# Side-chain substitutions in a minibinder against an HTH dtxR-type domain-containing protein

The target was an HTH dtxR-type domain-containing protein from the Terrabacteria group.

Target sequence: MESKKYSESLENYLEAICMHGGINVRSIDLAKQLKVSRASVNKAINTLIEEGLVEKELYGDISLTPKGKEISHKILWKHNLLKSFLINILKVEPEIANEEACGIEHSISDETGRKLEKFMEQLKTE

Starting binder sequence: DEDDFNFTEEQIDEMLEKMERTRPDAYKNLMEARDKFSDEQWKSLLEIAAIIFEARAKKKAEKQ

Computed backbone of the complex, before any changes:
Amino acid sequence: MESKKYSESLENYLEAICMHGGINVRSIDLAKQLKVSRASVNKAINTLIEEGLVEKELYGDISLTPKGKEISHKILWKHNLLKSFLINILKVEPEIANEEACGIEHSISDETGRKLEKFMEQLKTE
Amino acid sequence: DEDDFNFTEEQIDEMLEKMERTRPDAYKNLMEARDKFSDEQWKSLLEIAAIIFEARAKKKAEKQ
């Protein structure tokens, strides 16, 4: 069980890369999604390369390493659980629920995520 | 075994009062779901809700 914590900013990049397929992702698409400069993307990508979480392909496209995939999948898993809780339990509008989930997914531990997942599974049996 | 959430009953009550004041529709929806859960499940749900609301409060404070 790894427990290394990365900054929210770096985790947002990992999540965005994963959302674009995690392989051969263009930096311009990340910049558009995250609403940041290309220079900011390049700086974050260099940090992620140093951490062993992404690698650059031949023409500058970005791909997740296996370690990067593991971390980004956990972030997305927490995002989806939080969004579902907000929509289905608290009845928050989906767009707002997505924004709120994005804002807090980095603060939720894996253990809290597992408890939330078990809770949401219980709702499906009704 | 550690207590995952470390919330007292008073802390949970304060979170619920804040939710009722600031997000009354969400509070009503949460309370309407009470009957679907055992007492132990309900306690776990409230602890999860407190964690979520604490994370939201921290995020809001960082914007100011």

All structures and changes in binding described here were computed, not measured in the laboratory.

## Design 1: Ile52 to Thr and Arg56 to Lys

Changing Ile52 to Thr and Arg56 to Lys in the binder's third helix was predicted to impair binding. Ile52 had rested on target Leu82 and Phe85, while Arg56 had paired with target Glu100 and leaned on Ile104. The variant could not be placed reliably. Both replacements offered less nonpolar surface, a possible cause, and the starting binder remained the incumbent.

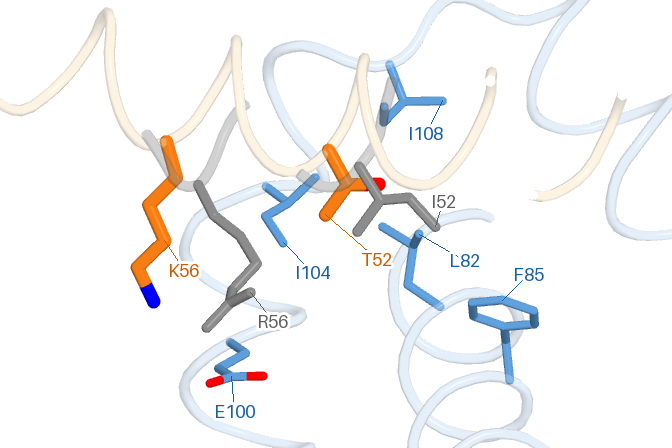
Ile52 to Thr and Arg56 to Lys near target Leu82, Phe85, Glu100 and Ile104, with old side chains gray, new ones orange and target residues blue. Dashes in these pictures mark polar contacts in a single prediction; a bond that most other predictions lack is treated as absent in the text.

## Design 2: Asp4 to Ala

Replacing Asp4 with Ala, in the binder's N-terminal loop, left predicted binding about the same. Asp4 had formed a salt bridge with target Lys115 but also lain against the like-charged Glu111. Alanine made no lasting contact, so losing an attraction and a repulsion may have canceled out.

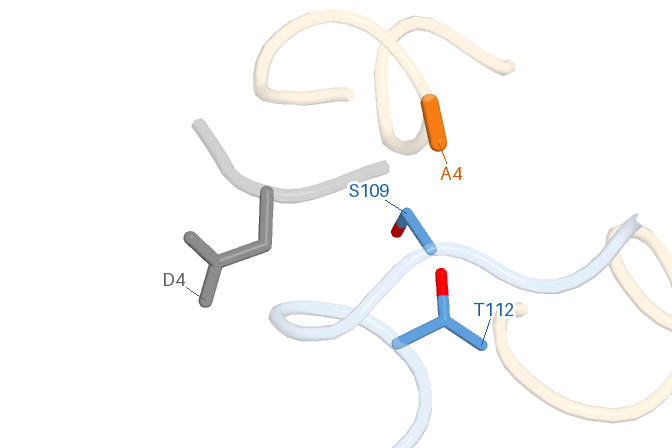
Asp4 to Ala near target Ser109 and Thr112, with the old binder superimposed on the new pose.

## Design 3: Ala49 to Phe

The calculation was indifferent to Ala49 to Phe in helix 3. Alanine had only grazed target Phe85, whereas the ring packed against Phe85 and Ile89. Binder Phe53 also reached target Leu90, but binder Leu45 left Phe85 and binder Phe5 left Lys115. The added bulk apparently traded contacts without a net gain.

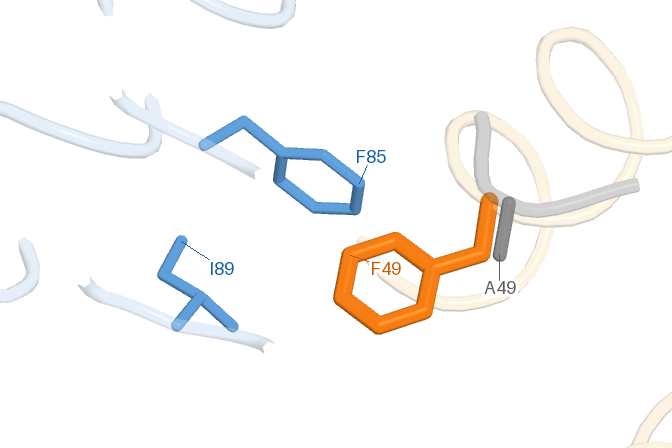
Ala49 to Phe beside target Phe85 and Ile89.

## Design 4: Arg23 to Tyr

Arg23 to Tyr, in a binder loop, made little difference to predicted binding. The salt bridge to target Glu100 disappeared, and tyrosine found no consistent partner, suggesting that this ion pair contributed little.

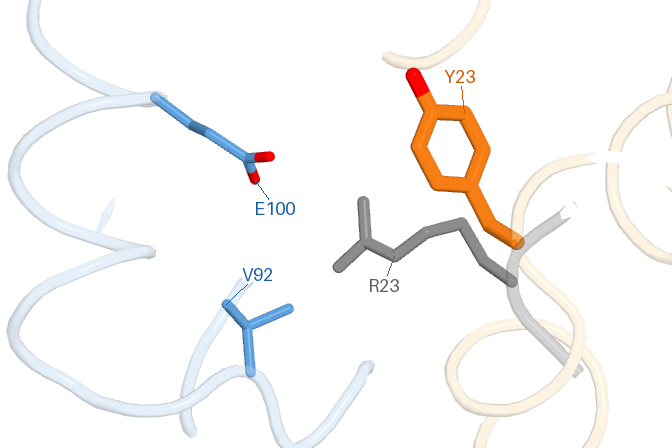
Arg23 to Tyr near target Val92 and Glu100.

## Design 5: Phe5 to Glu and Lys36 to Asn

Phe5 to Glu with Lys36 to Asn was disfavored by the calculation. Loop residue Phe5 had lain against target Lys115, while Lys36 in helix 2 had hardly reached target Glu126. No dependable pose emerged. Exchanging a ring for an acid may have removed useful packing, but neither substitution was tested alone.

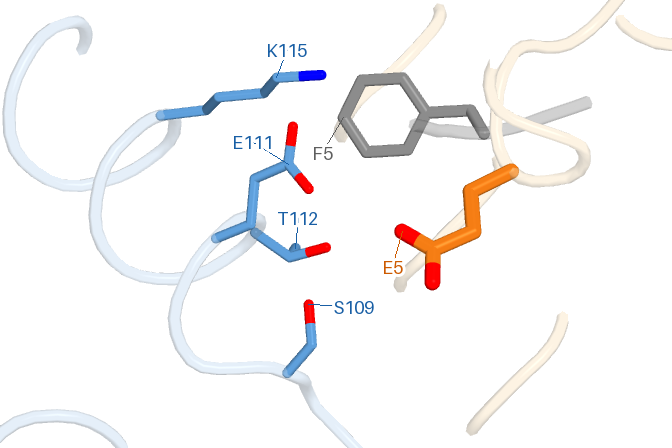
Phe5 to Glu near target Glu111, Thr112 and Lys115.

## Design 6: Ile48 to Gln and Lys59 to Leu

Predicted binding was impaired by Ile48 to Gln and Lys59 to Leu, both in helix 3. Ile48 had packed against target Lys115 and Leu116, and Lys59 had covered target Gly103 while pairing with Glu8. The variant's placement was uncertain. A polar amide on a hydrophobic surface, the loss of a complementary charge, or both could explain the result.

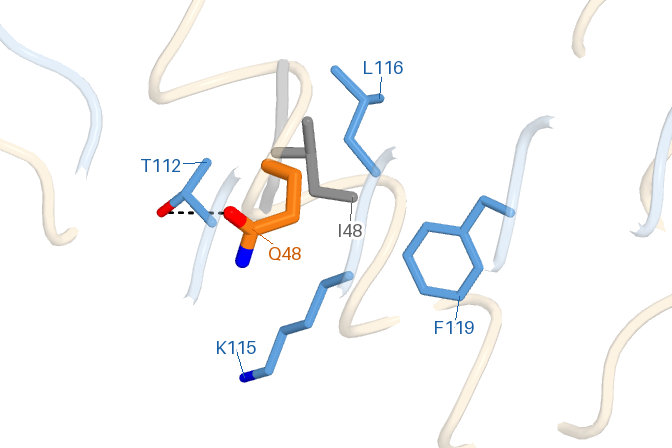
Ile48 to Gln near target Lys115, Leu116 and Phe119.

## Design 7: Arg56 to Leu

Arg56 to Leu was predicted to improve binding greatly. Leucine gave up the salt bridge to target Glu100 but packed against both that residue and Ile104. Binder Glu62 also lost its like-charge encounter with target Glu8. A compact nonpolar side chain probably suited this spot better than a flexible, charged one that is costly to strip of water. This design became the incumbent.

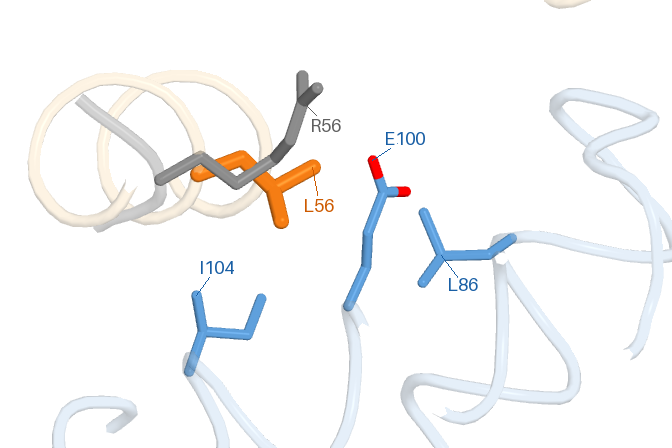
Arg56 to Leu among target Leu86, Glu100 and Ile104.

## Design 8: Phe5 to Met and Phe37 to Tyr

The loop substitutions Phe5 to Met and Phe37 to Tyr were neither favored nor disfavored by the calculation. Methionine lost the old ring's contacts with target Thr112 and Lys115, while tyrosine preserved those with target Phe119 and Leu123. Binder Ile48 gained target Phe85, and binder Asn29 stopped packing on Leu90. The ring at position 5 thus seemed dispensable here.

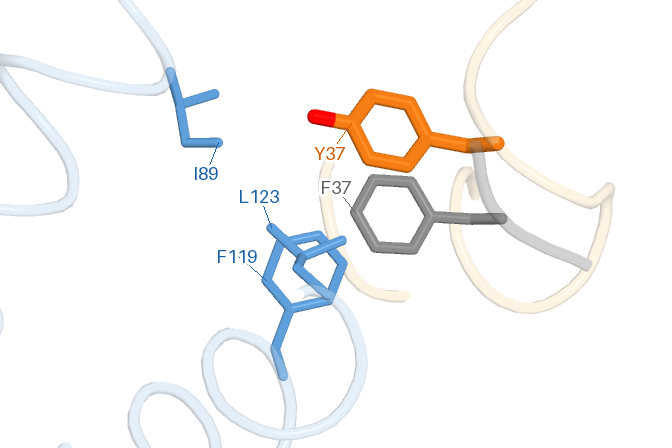
Phe37 to Tyr near target Ile89, Phe119 and Leu123.

## Design 9: Ala33 to Phe and Phe37 to Ile

The calculation favored Ala33 to Phe combined with Phe37 to Ile. Ala33 in helix 2 had made no stable contact, but phenylalanine reached target Ile89 and Leu123. The smaller Ile37 released Leu123 and kept Phe119. Binder Ala26 and Ile48 also gained target Leu90 and Phe85, respectively. The pair plausibly covered this hydrophobic patch more fully, and both substitutions entered the incumbent.

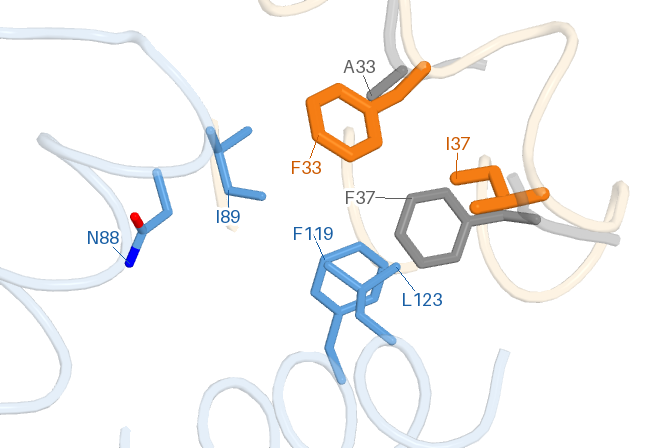
Ala33 to Phe and Phe37 to Ile beside target Ile89, Phe119 and Leu123.

## Design 10: Ala55 to Ile and Leu56 to Tyr

Ala55 to Ile alongside Leu56 to Tyr was predicted to impair binding. Position 55 in helix 3 extended its reach from target Ile104 to Ser107 and Ile108. Tyr56, however, lost Ile104 and only brushed target Glu100. The loss of leucine's close fit may have outweighed the added contacts.

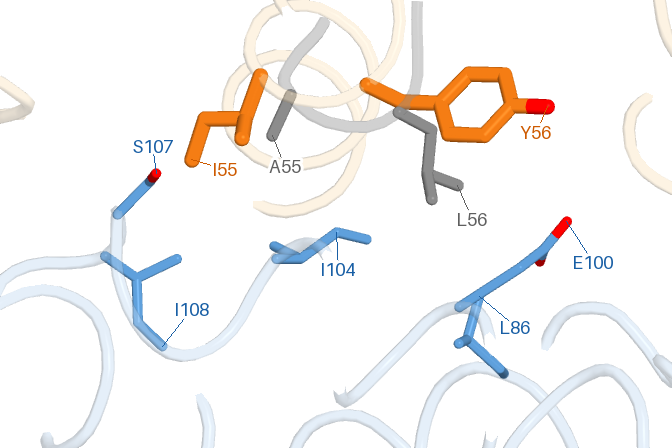
Ala55 to Ile and Leu56 to Tyr near target Glu100, Ile104, Ser107 and Ile108.

## Design 11: Ala55 to Ile and Lys59 to Glu

Pairing Ala55 to Ile with Lys59 to Glu was disfavored. Ile55 again met target Ile104, Ser107 and Ile108. Glu59 stayed on target Gly103 but lost the salt bridge to Glu8, and binder Ala26 left target Leu90. Charge reversal was a plausible cause, although the β-branched isoleucine, less suited to a helix than alanine, could also have contributed.

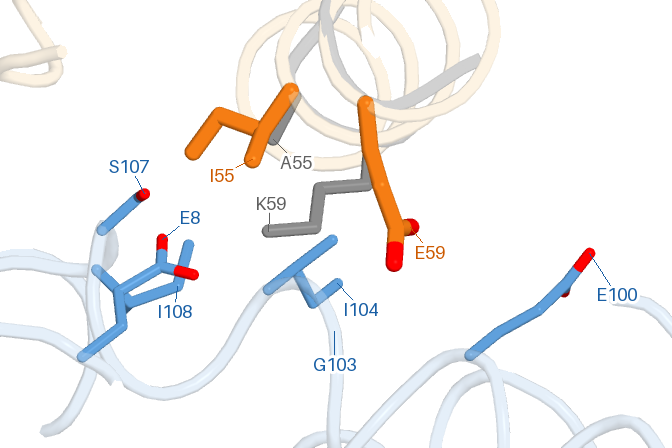
Ala55 to Ile and Lys59 to Glu near target Glu8, Gly103, Ile104 and Ile108.

## Design 12: Asn29 to Tyr and Leu45 to Gln

Asn29 to Tyr with Leu45 to Gln was strongly disfavored by the calculation. Asn29 in helix 2 had hydrogen-bonded to the backbone of target Leu90 and packed on Leu90 and Lys91, whereas tyrosine touched Ile89 instead. In helix 3, Gln45 kept target Phe119 but lost Phe85.

Binder Arg23, Leu30 and Phe33 also parted from target Glu100, Leu90 and Ile89, respectively. New contacts from binder Ile48 and Phe53 evidently did not offset this broad disruption.

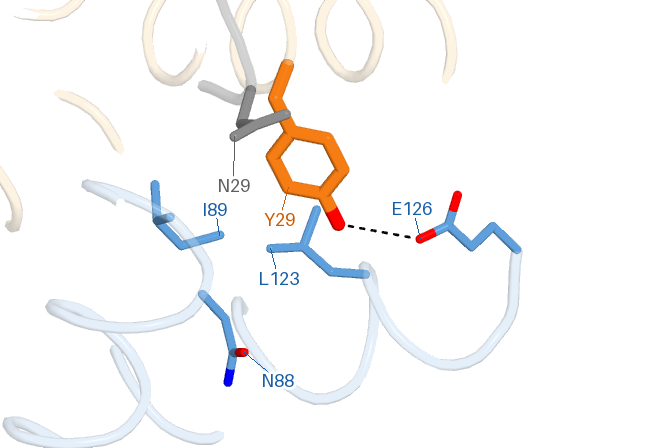
Asn29 to Tyr near target Asn88 and Ile89, with the old binder superimposed on the new pose.

## Design 13: Gln41 to Leu and Ala55 to Leu

Gln41 to Leu and Ala55 to Leu, toward opposite ends of helix 3, were predicted to improve binding. Gln41 had only skimmed target Phe119 and Gln122, while leucine packed against both and Glu126. Leu55 kept target Ile104 and added Ile108. Although binder Ile37 lost Phe119, these helix-friendly side chains probably buried more nonpolar surface. Their separate shares were unknown, and both joined the incumbent.

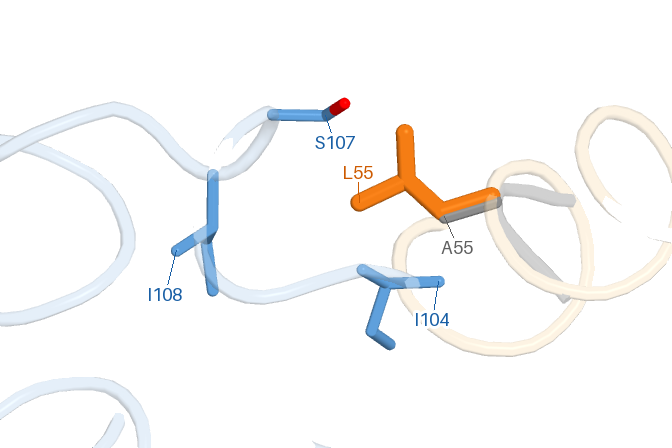
Ala55 to Leu beside target Ile104, Ser107 and Ile108.

## Design 14: Leu30 to Met and Ile52 to Trp

The calculation disfavored Leu30 to Met together with Ile52 to Trp. Position 30 in helix 2 stayed on target Leu90, which binder Met19 now also touched. Trp52 abandoned target Leu82 and Phe85 for Leu86, Leu90 and a hydrogen bond to Glu100. The indole was perhaps too large for the site isoleucine had filled.

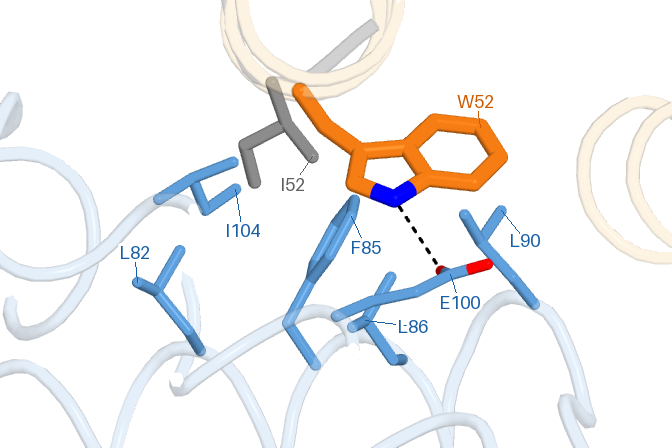
Ile52 to Trp among target Leu82, Phe85, Leu86, Leu90 and Glu100.

## Design 15: Asp3 to Lys and Asp4 to Glu

Predicted binding was essentially unchanged by Asp3 to Lys and Asp4 to Glu. Position 3 lost a faint contact with target Lys115. Position 4 exchanged its salt bridge to Lys115 for hydrogen bonds to target Ser109 and Thr112, near the like-charged Glu111. The loop seemed able to swap polar partners at little cost.

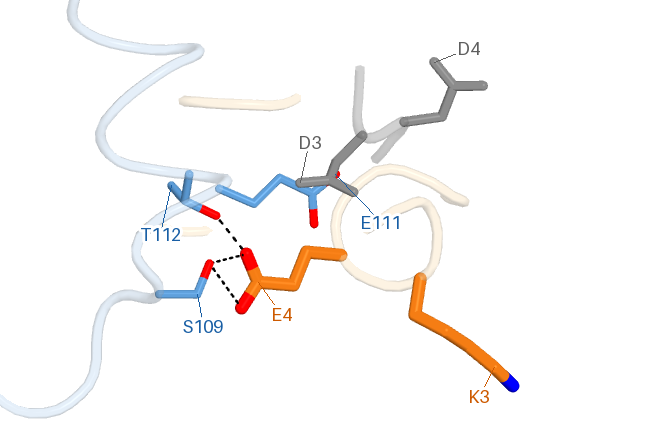
Asp3 to Lys and Asp4 to Glu near target Ser109, Glu111 and Thr112, with the old binder superimposed on the new pose.

## Design 16: Ser38 to Arg and Leu56 to His

Ser38 to Arg with Leu56 to His was predicted to impair binding severely. Loop position 38 traded a backbone hydrogen bond to target Glu126 for a salt bridge, and binder Glu47 paired with target Lys115. His56 kept target Glu100 but lost Ile104. The new ion pairs apparently could not replace that hydrophobic contact, though Arg38 may itself have been costly.

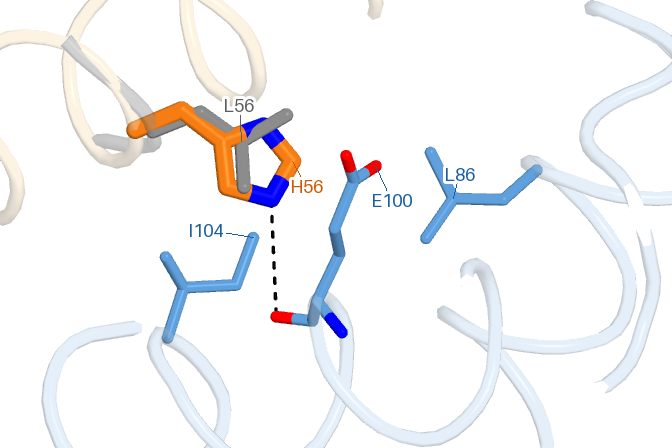
Leu56 to His near target Leu86, Glu100 and Ile104.

## Design 17: Asp3 to Gln and Phe53 to Tyr

Asp3 to Gln and Phe53 to Tyr had no clear effect on predicted binding. Position 3 shifted its glancing contact from target Lys115 to Ser107, Ser109 and Thr112. Neither ring at position 53 in helix 3 engaged the target consistently, so both sites appeared peripheral.

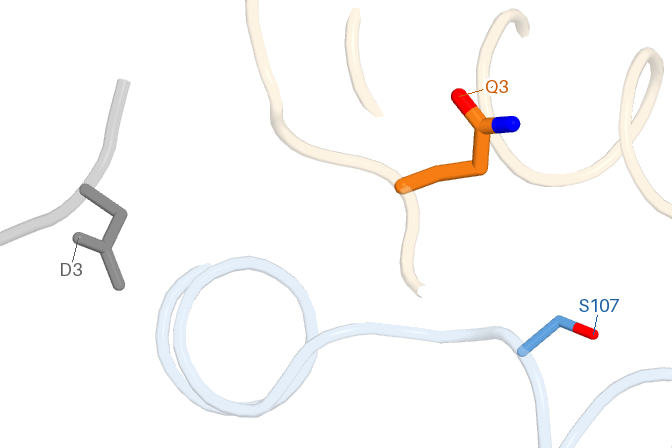
Asp3 to Gln near target Ser107, with the old binder superimposed on the new pose.

## Design 18: Glu2 to Gly and Ile52 to Thr

Glu2 to Gly plus Ile52 to Thr was disfavored by the calculation. Glycine removed the N-terminal loop's salt bridge to target Lys118, and Thr52 held target Phe85 but lost Leu82. Binder Ile51 left target Thr112, while binder Met19 gained Leu90. The smaller, more polar threonine probably underfilled its site, although the lost charge may also have mattered.

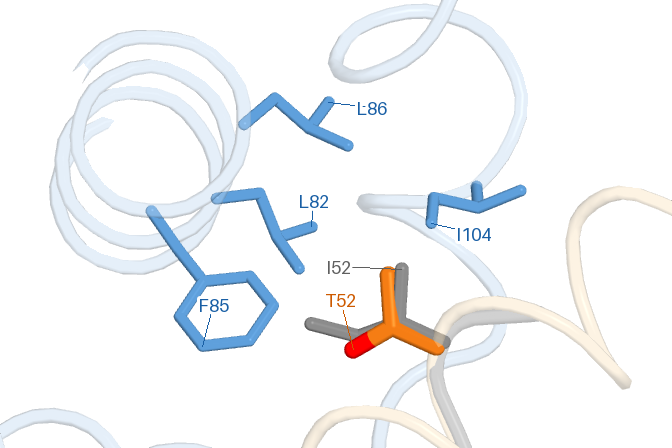
Ile52 to Thr near target Leu82, Phe85, Leu86 and Ile104.

## Design 19: Asn29 to Met and Leu56 to Arg

A large predicted impairment of binding followed Asn29 to Met and Leu56 to Arg. Met29 still packed on target Leu90 and Lys91 but lacked the hydrogen bond to Leu90's backbone. Arg56 regained its salt bridge to target Glu100 and lost Ile104, while binder Phe5 picked up target Glu111. Undoing the substitution from design 7 probably explained much of the decline, leaving the cost of Met29 uncertain.

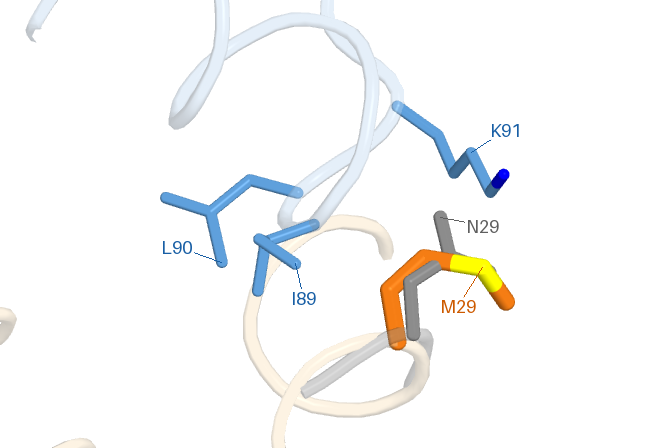
Asn29 to Met beside target Ile89, Leu90 and Lys91.

## The final binder

Design 13 was the best overall, carrying Ala33 to Phe, Phe37 to Ile, Gln41 to Leu, Ala55 to Leu and Arg56 to Leu. The calculation strongly favored it over the starting binder and modeled its interface with confidence.

Final binder sequence: DEDDFNFTEEQIDEMLEKMERTRPDAYKNLMEFRDKISDELWKSLLEIAAIIFELLAKKKAEKQ

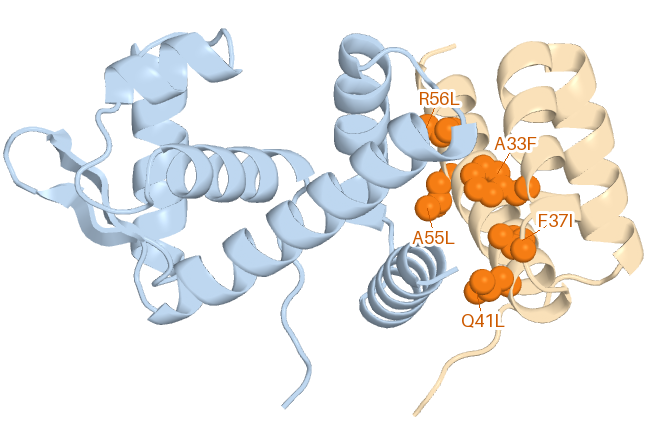
The final complex, with the target pale blue, the binder pale orange and side chains that differ from the start as orange spheres.

## What the target wants from a binder

The predictions favored aliphatic side chains along helix 3. The clearest preference, and the only gain traced to a single substitution, was binder Leu56 against target Glu100 and Ile104. Binder Leu55 covered target Ile104 and Ile108, Ile52 met Leu82 and Phe85, and binder Leu41, Leu45 and Ile48 gathered around target Phe119. From helix 2, the favored designs placed Phe33, accompanied by the smaller Ile37, against target Ile89 and Leu123.

The polar contacts that seemed worth keeping were binder Asn29 with the backbone of target Leu90 and binder Lys59 with target Glu8, though both were changed only alongside other positions. Binder positions 3, 4, 23 and 53 tolerated the substitutions tried.

With the same caution about paired changes, the predictions argued against polar residues at binder positions 45, 48 and 52, tryptophan at 52, isoleucine at 55, and charged or aromatic residues at 56. Extra contacts alone did not ensure a gain, and well-fitted nonpolar packing was generally favored over additional salt bridges.